Designing a minibinder against a grass tropinone reductase

The site on this tropinone reductase from the grass family (Poaceae) poses two chemical problems. Its helices present greasy surfaces that need well-fitted nonpolar side chains, while an exposed strand offers backbone groups that need hydrogen-bond partners. A 75-residue minibinder has to satisfy both at once. Every structure and effect on binding here is a computer prediction, not a laboratory measurement.

Target sequence: MTTNLEASFHLSQLARPLLIHASIAGGGSIINVSSIGGSIAFAGSTVYAITKGAVNQLTRNLATEWAPNKIRVNGVAPGFVTTDMIKDVDSEYMKQENSKTPLGRSGKPVEIASAVSFLCMPAASYITGQTICIDGGQTISS

Starting binder: MSKEEFEKFFKKEGLDPKDASDSTAEEIAEAVKEILEKDFGDEVELYVAKYKKGGILMAFFSTKDQPIIILINFL

Each step changes the incumbent, the best design so far, and is compared with it. Residues belong to the binder unless marked as the target's.

Step 1. Does G54->A retain, exceed or fall short of the incumbent's binding? Result: it is predicted to retain it. Loop residue G54 only grazes target N4 and A7. Alanine's methyl group settles against target N4, apparently too small a gain to matter, and the starting design stays.

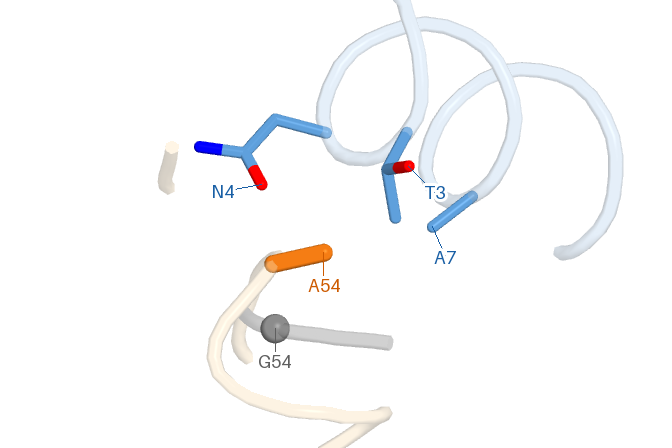
G54->A near target T3, N4 and A7, with the old side chain gray, the new one orange and target residues blue. Dashes in these pictures mark polar contacts in a single prediction; the discussion ignores those that don't recur across predictions.

Step 2. Is binding worse or better with E13->N/P67->L/L75->N? Result: better, as modelled, and this becomes the incumbent. Position 13, in the first helix, stays against target L14, while the terminal residue lets go of target N4 and V55. Position 67, in the third strand, moves from target A22 to I24. Replacing proline frees a backbone NH, which may suit a strand, but no single change can take the credit.

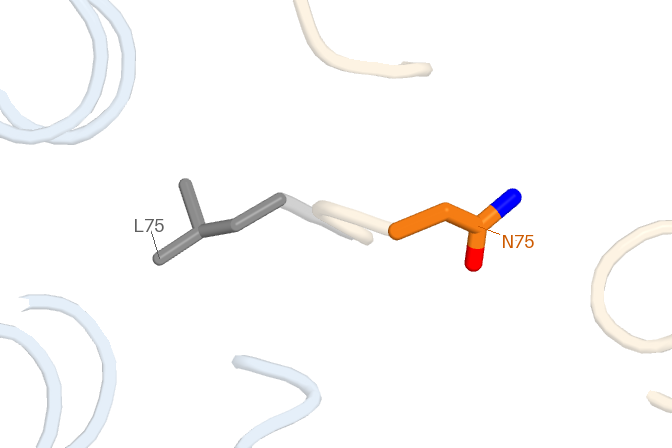
L75->N, with the old binder laid onto the new pose and no target residue close enough to draw.

Step 3. Would I regret ordering I68->L? Result: not really; predicted binding is unchanged. This third-strand residue keeps target L18 and adds L19, but trading one greasy isomer for another brings no clear advantage. I68 stays.

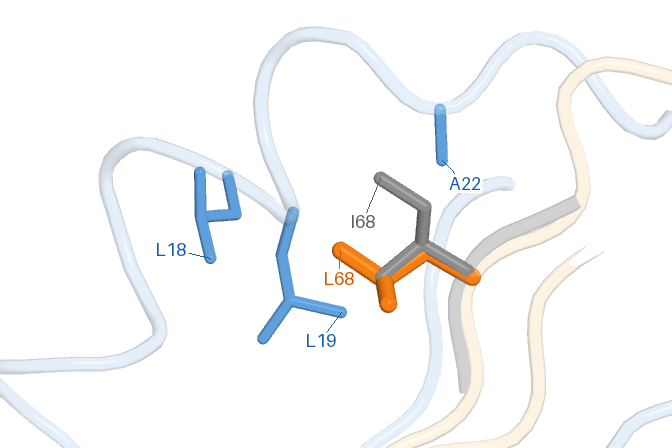
I68->L beside target L18, L19 and A22.

Step 4. How does N13->K/F40->S/I68->V affect affinity? Result: no discernible effect is predicted, so the incumbent holds. Lysine still meets target L14, serine gives up the second helix's contact with target I24 and M121, and valine leaves target L18 to brush S29. New contacts from F10 to target L14 and L36 to target S117 may compensate.

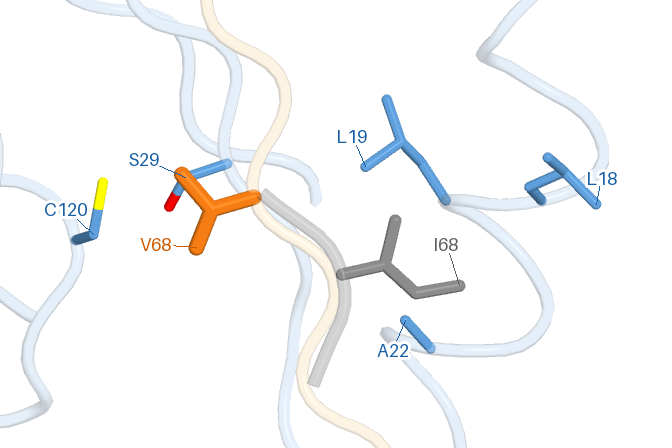
I68->V among target L18, L19, A22, S29 and C120.

Step 5. On this incumbent, does G54->A retain, exceed or fall short of its binding? Result: it retains it in the prediction and is set aside. Alanine again finds target N4, and nearby I56 gains target A7 and S8. Meanwhile F10 loses target L18 and Y51 loses target H10, suggesting an even trade.

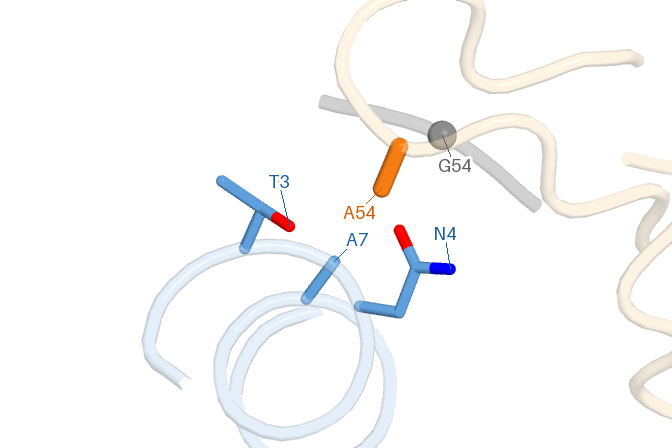
G54->A beside target T3, N4 and A7.

Step 6. Is binding worse or better with K18->V? Result: neither, by the prediction. Neither side chain has a lasting hold on the target from this loop, so the added greasiness has nothing to cover. K18 stays.

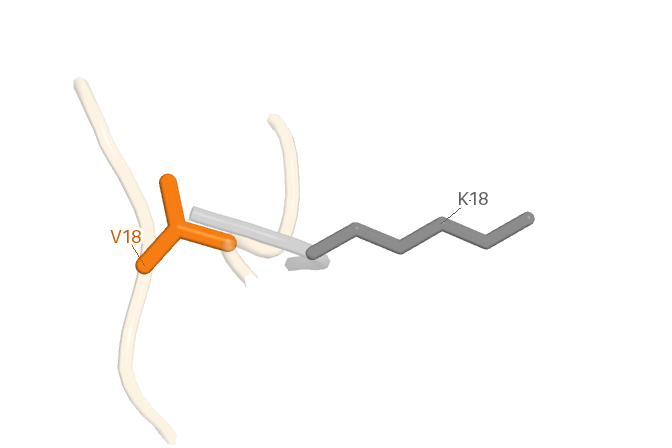
K18->V, with no target residue near enough to show.

Step 7. Would I regret ordering I68->V alone? Result: not really; computed binding is about the same, and the incumbent stands. The shorter side chain exchanges target L18 for A22. Position 68 seems to accept several aliphatic shapes.

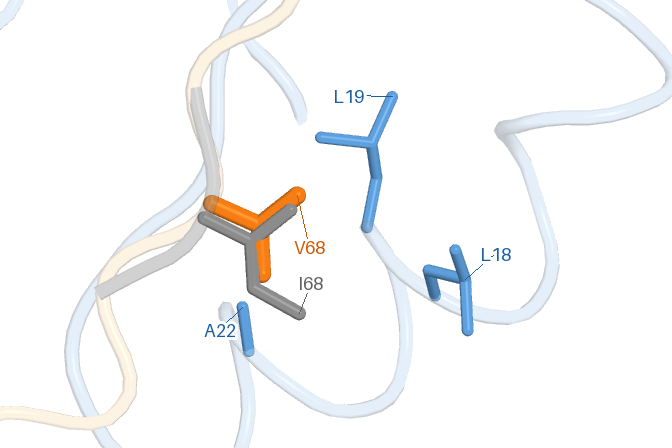
I68->V near target L18, L19 and A22.

Step 8. What does F10->M/L15->I/V32->E/K53->R do to affinity? Result: predicted affinity decreases, and the set is dropped. Position 10 loses target L18, position 15 switches from target L11 to L14, and arginine rests on target T3. In the second helix, V32 lay against target A113 and V116; glutamate loses A113 but hydrogen-bonds to the target's S117 backbone. Placing a charge on that nonpolar patch plausibly costs more than the bond repays.

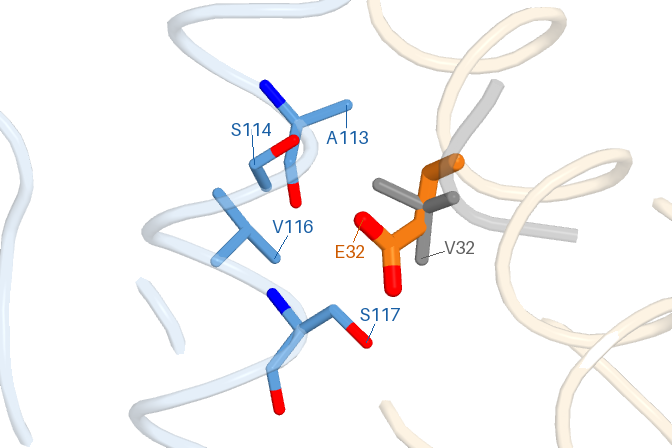
V32->E against target A113, S114, V116 and S117.

Step 9. Does E27->R/L36->A/D39->Y/F40->K retain, exceed or fall short of the incumbent's binding? Result: it is predicted to fall far short and is discarded. Arginine turns a like-charge encounter with target D84 into a salt bridge, and tyrosine keeps target M121. However, positions 36 and 40 both lose that methionine, and 40 also loses target I24. Since step 4 tolerated losing F40, stripping both greasy side chains may be the trouble.

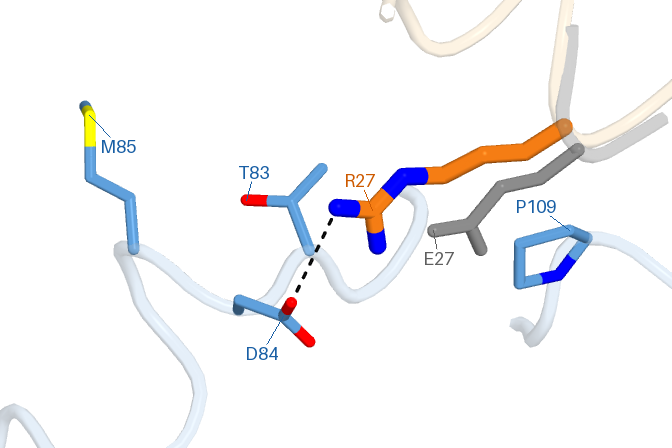
E27->R with target T83, D84, M85 and P109.

Step 10. Is binding worse or better with D39->E/G54->A/D65->N/I70->V? Result: predicted to be better, giving a new incumbent. Position 39 keeps target M121, A54 meets target N4, and loop residue 65 trades a backbone hydrogen bond to target S23 for one to I24. I70 touched target A15 and L19 and paired with S29 and I31; valine simply leans on target I31, leaving L67 and L71 to pair with the target strand. This realignment may help, though only G54->A has been tried alone, without effect.

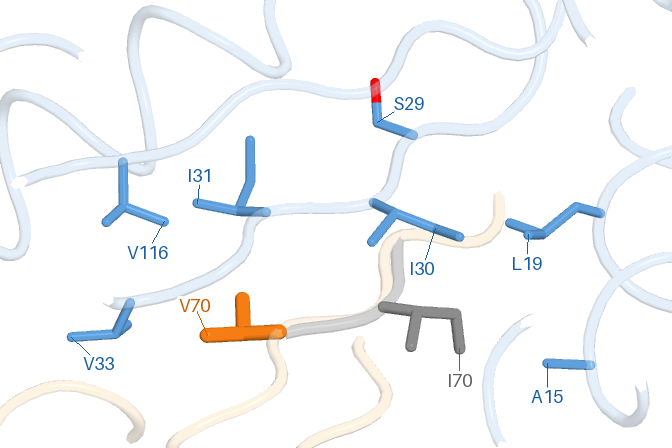
I70->V among target A15, L19, S29, I30, I31 and V33.

Step 11. Would I regret ordering L67->F? Result: probably; modelled binding gets worse, so L67 stays. Leucine touches target L18 and L19 while its backbone bonds to target S29. Phenylalanine reaches target L18 and A22 but loses L19 and that bond, suggesting that the ring disturbs the strand pairing.

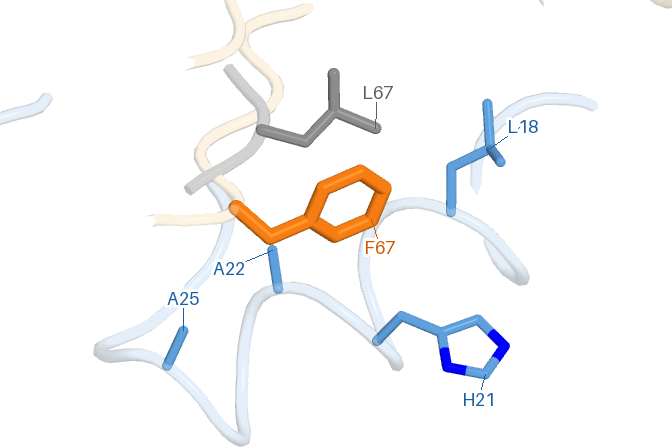
L67->F near target L18, H21, A22 and A25, with the old binder laid onto the new pose.

Step 12. How does N13->Q/D22->N/E39->N/D42->E affect affinity? Result: no discernible effect is computed, and the incumbent remains. Positions 13 and 39 keep target L14 and M121, respectively, while loop positions 22 and 42 stay clear of the interface. These polar swaps seem easily absorbed.

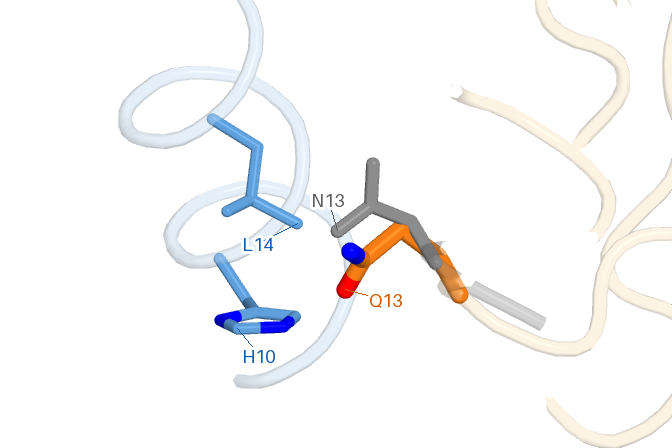
N13->Q beside target H10 and L14.

Step 13. Does L15->I/E39->D/K53->R/Q66->D retain, exceed or fall short of the incumbent's binding? Result: it falls short in the prediction and is rejected. Positions 15 and 39 keep their partners, and 53 loses its slight touch on target T3. Loop residue 66, previously peripheral, now hydrogen-bonds to target S23. But the binder repositions, and L67 loses its bond to target S29, I68 its contact with target C120, and I69 its contact with target L19. Those strand losses probably outweigh the gain.

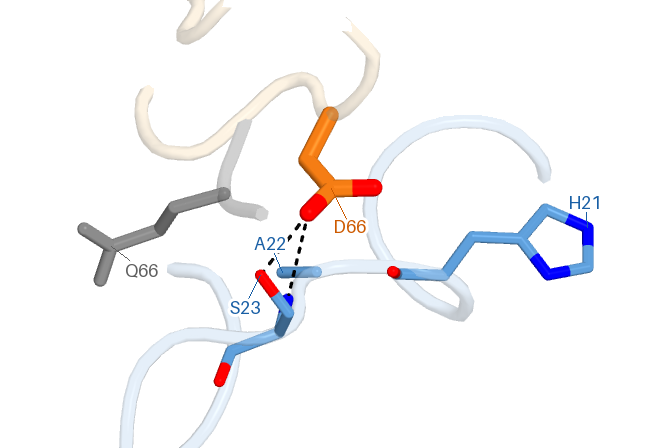
Q66->D near target H21, A22 and S23, with the old binder laid onto the new pose.

Step 14. Is binding worse or better with I28->V/E39->L/Y51->F/Q66->Y? Result: worse, as computed, so none is kept. In the second helix, valine retains target P109, I112 and A113, and leucine retains target M121. Y66 lies against target G26 and G27. First-strand residue 51 keeps target L11 but loses A7, and A54 loses target N4. These modest differences do not clearly explain the decline.

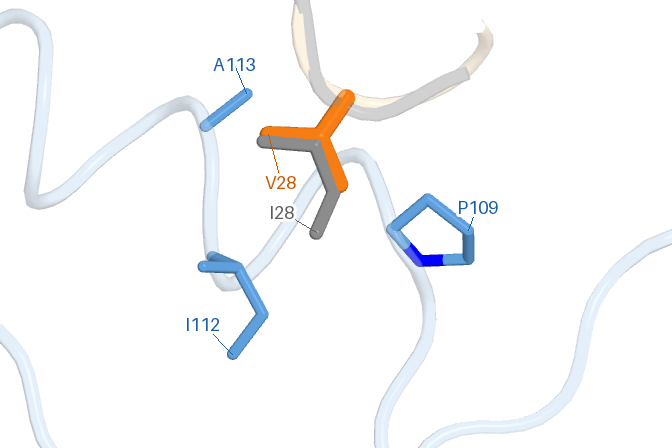
I28->V against target P109, I112 and A113.

Step 15. Would I regret ordering I28->L/I68->N/N73->Q? Result: probably; predicted binding gets worse, and the incumbent stays. Leucine loses target P109, and asparagine leaves target C120 to touch L19 and bond to the L18 backbone. Position 73 swaps a hydrogen bond to target K52 for contact with V33. The binder also sits differently, pulling A54 and I56 off target N4, A7 and S8, so the cost may be widely spread.

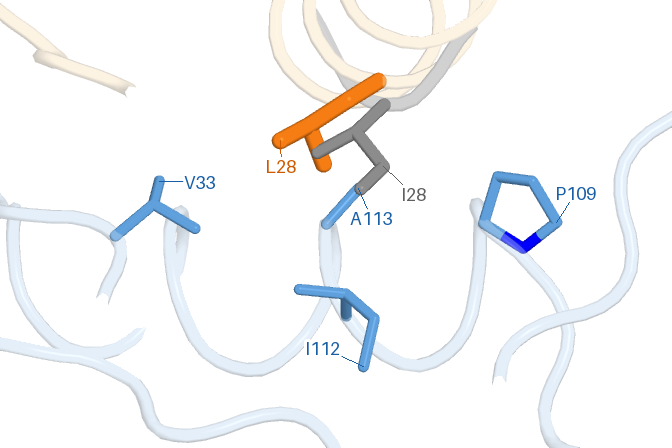
I28->L with target V33, P109, I112 and A113.

Step 16. What does N13->D/E39->Q/I72->S do to affinity? Result: affinity is predicted to decrease, and the set is left behind. The three positions still touch target L14, M121 and V33, respectively, so the contacts offer no explanation. Serine in the third strand may cover that valine less well than isoleucine does.

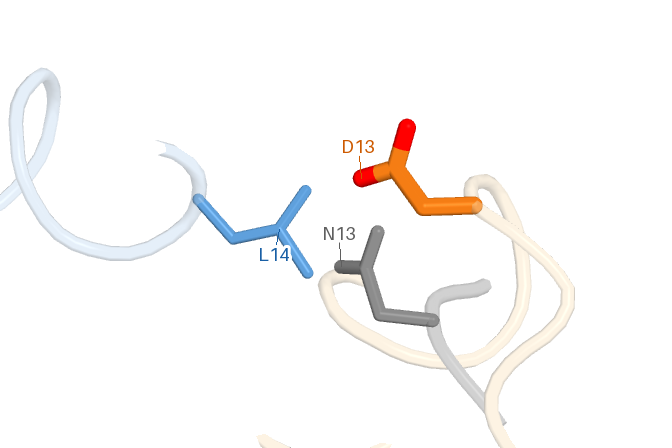
N13->D beside target L14.

Step 17. Does E39->P/Y51->M/I56->K/L71->A retain, exceed or fall short of the incumbent's binding? Result: it falls far short in the model and is dropped. M51 keeps target L11, but positions 56 and 71 both lose it, although lysine hydrogen-bonds to target S8. Strand bonds to target S29 and V33 also vanish. Proline still touches target M121 but may strain the second helix. Uncovering target L11 and loosening the strand are both plausible causes.

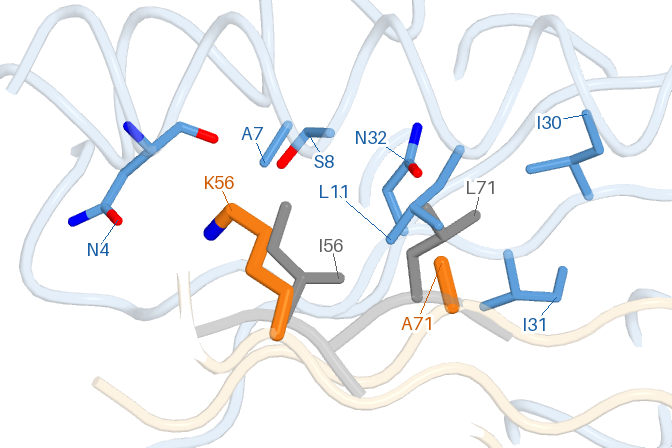
L71->A and I56->K among target N4, A7, S8, L11, I30, I31 and N32.

Step 18. Is binding worse or better with L71->F? Result: predicted to be better, making this the incumbent. The ring keeps target L11 and adds I30, while the backbone bonds to target I31 and V33 survive. It likely fills the space between the target's helix and strand more fully, consistent with alanine's poor showing in step 17.

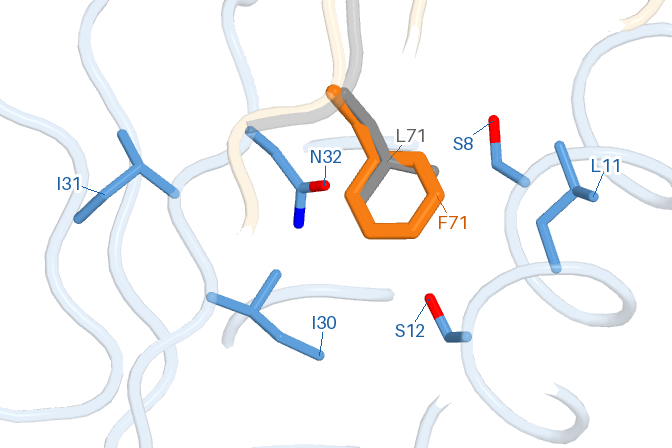
L71->F among target S8, L11, S12, I30, I31 and N32.

Step 19. Would I regret ordering E26->K? Result: not really; expected binding is unchanged. Neither residue at this second-helix position engages the target, so reversing the charge seems immaterial. E26 stays.

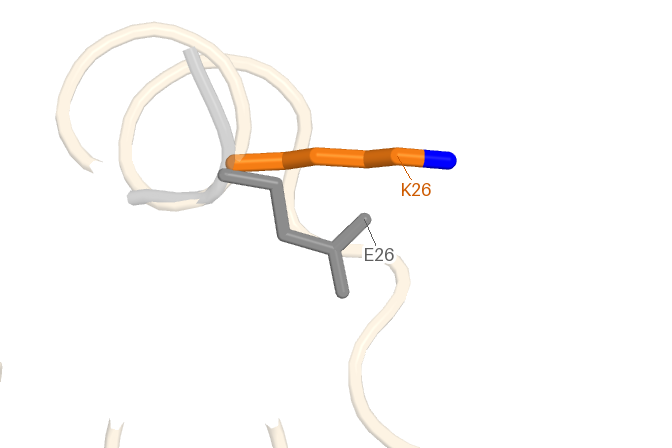
E26->K, with no target residue close enough to draw.

The best design is the one from step 18, carrying E13->N/D39->E/G54->A/D65->N/P67->L/I70->V/L71->F/L75->N. It is predicted to bind far better than the start, with a confidently modelled interface.

Final binder: MSKEEFEKFFKKNGLDPKDASDSTAEEIAEAVKEILEKEFGDEVELYVAKYKKAGILMAFFSTKNQLIIVFINFN

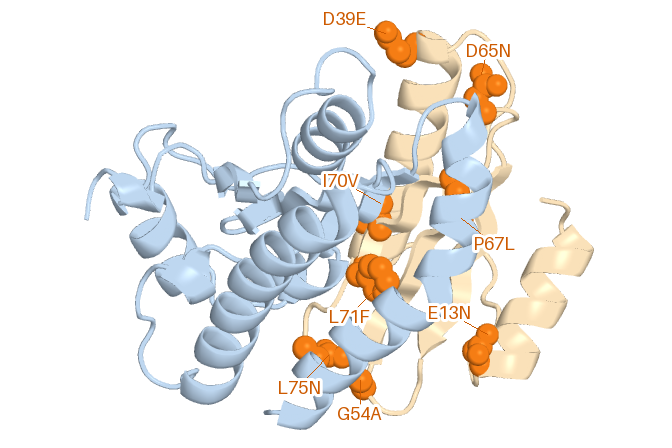
The final complex, with the target pale blue, the binder pale orange and side chains that differ from the start as orange spheres.

The predictions favor a binder strand whose positions 67, 69 and 71 pair with the backbone of target S29, I31 and V33. Leucine suits 67, against target L18 and L19, while phenylalanine suits 71, between target L11 and I30. The preferred designs also cover target L11 with L15, Y51 and I56, keep 68 and 72 aliphatic, and lay nonpolar I28, A31, V32, I35 and L36 along the target helix from P109 to S117. Positions 13 and 39 accept several polar residues, while 18 and 26 appear indifferent.

The predictions argue against phenylalanine at 67. Less certainly, because these changes came in groups, they disfavor charge at 32 or 56, small residues at 71 or 72, and removing the greasy side chains at 36 and 40 together. A new salt bridge or hydrogen bond does not appear to repay lost nonpolar contact or broken strand pairing.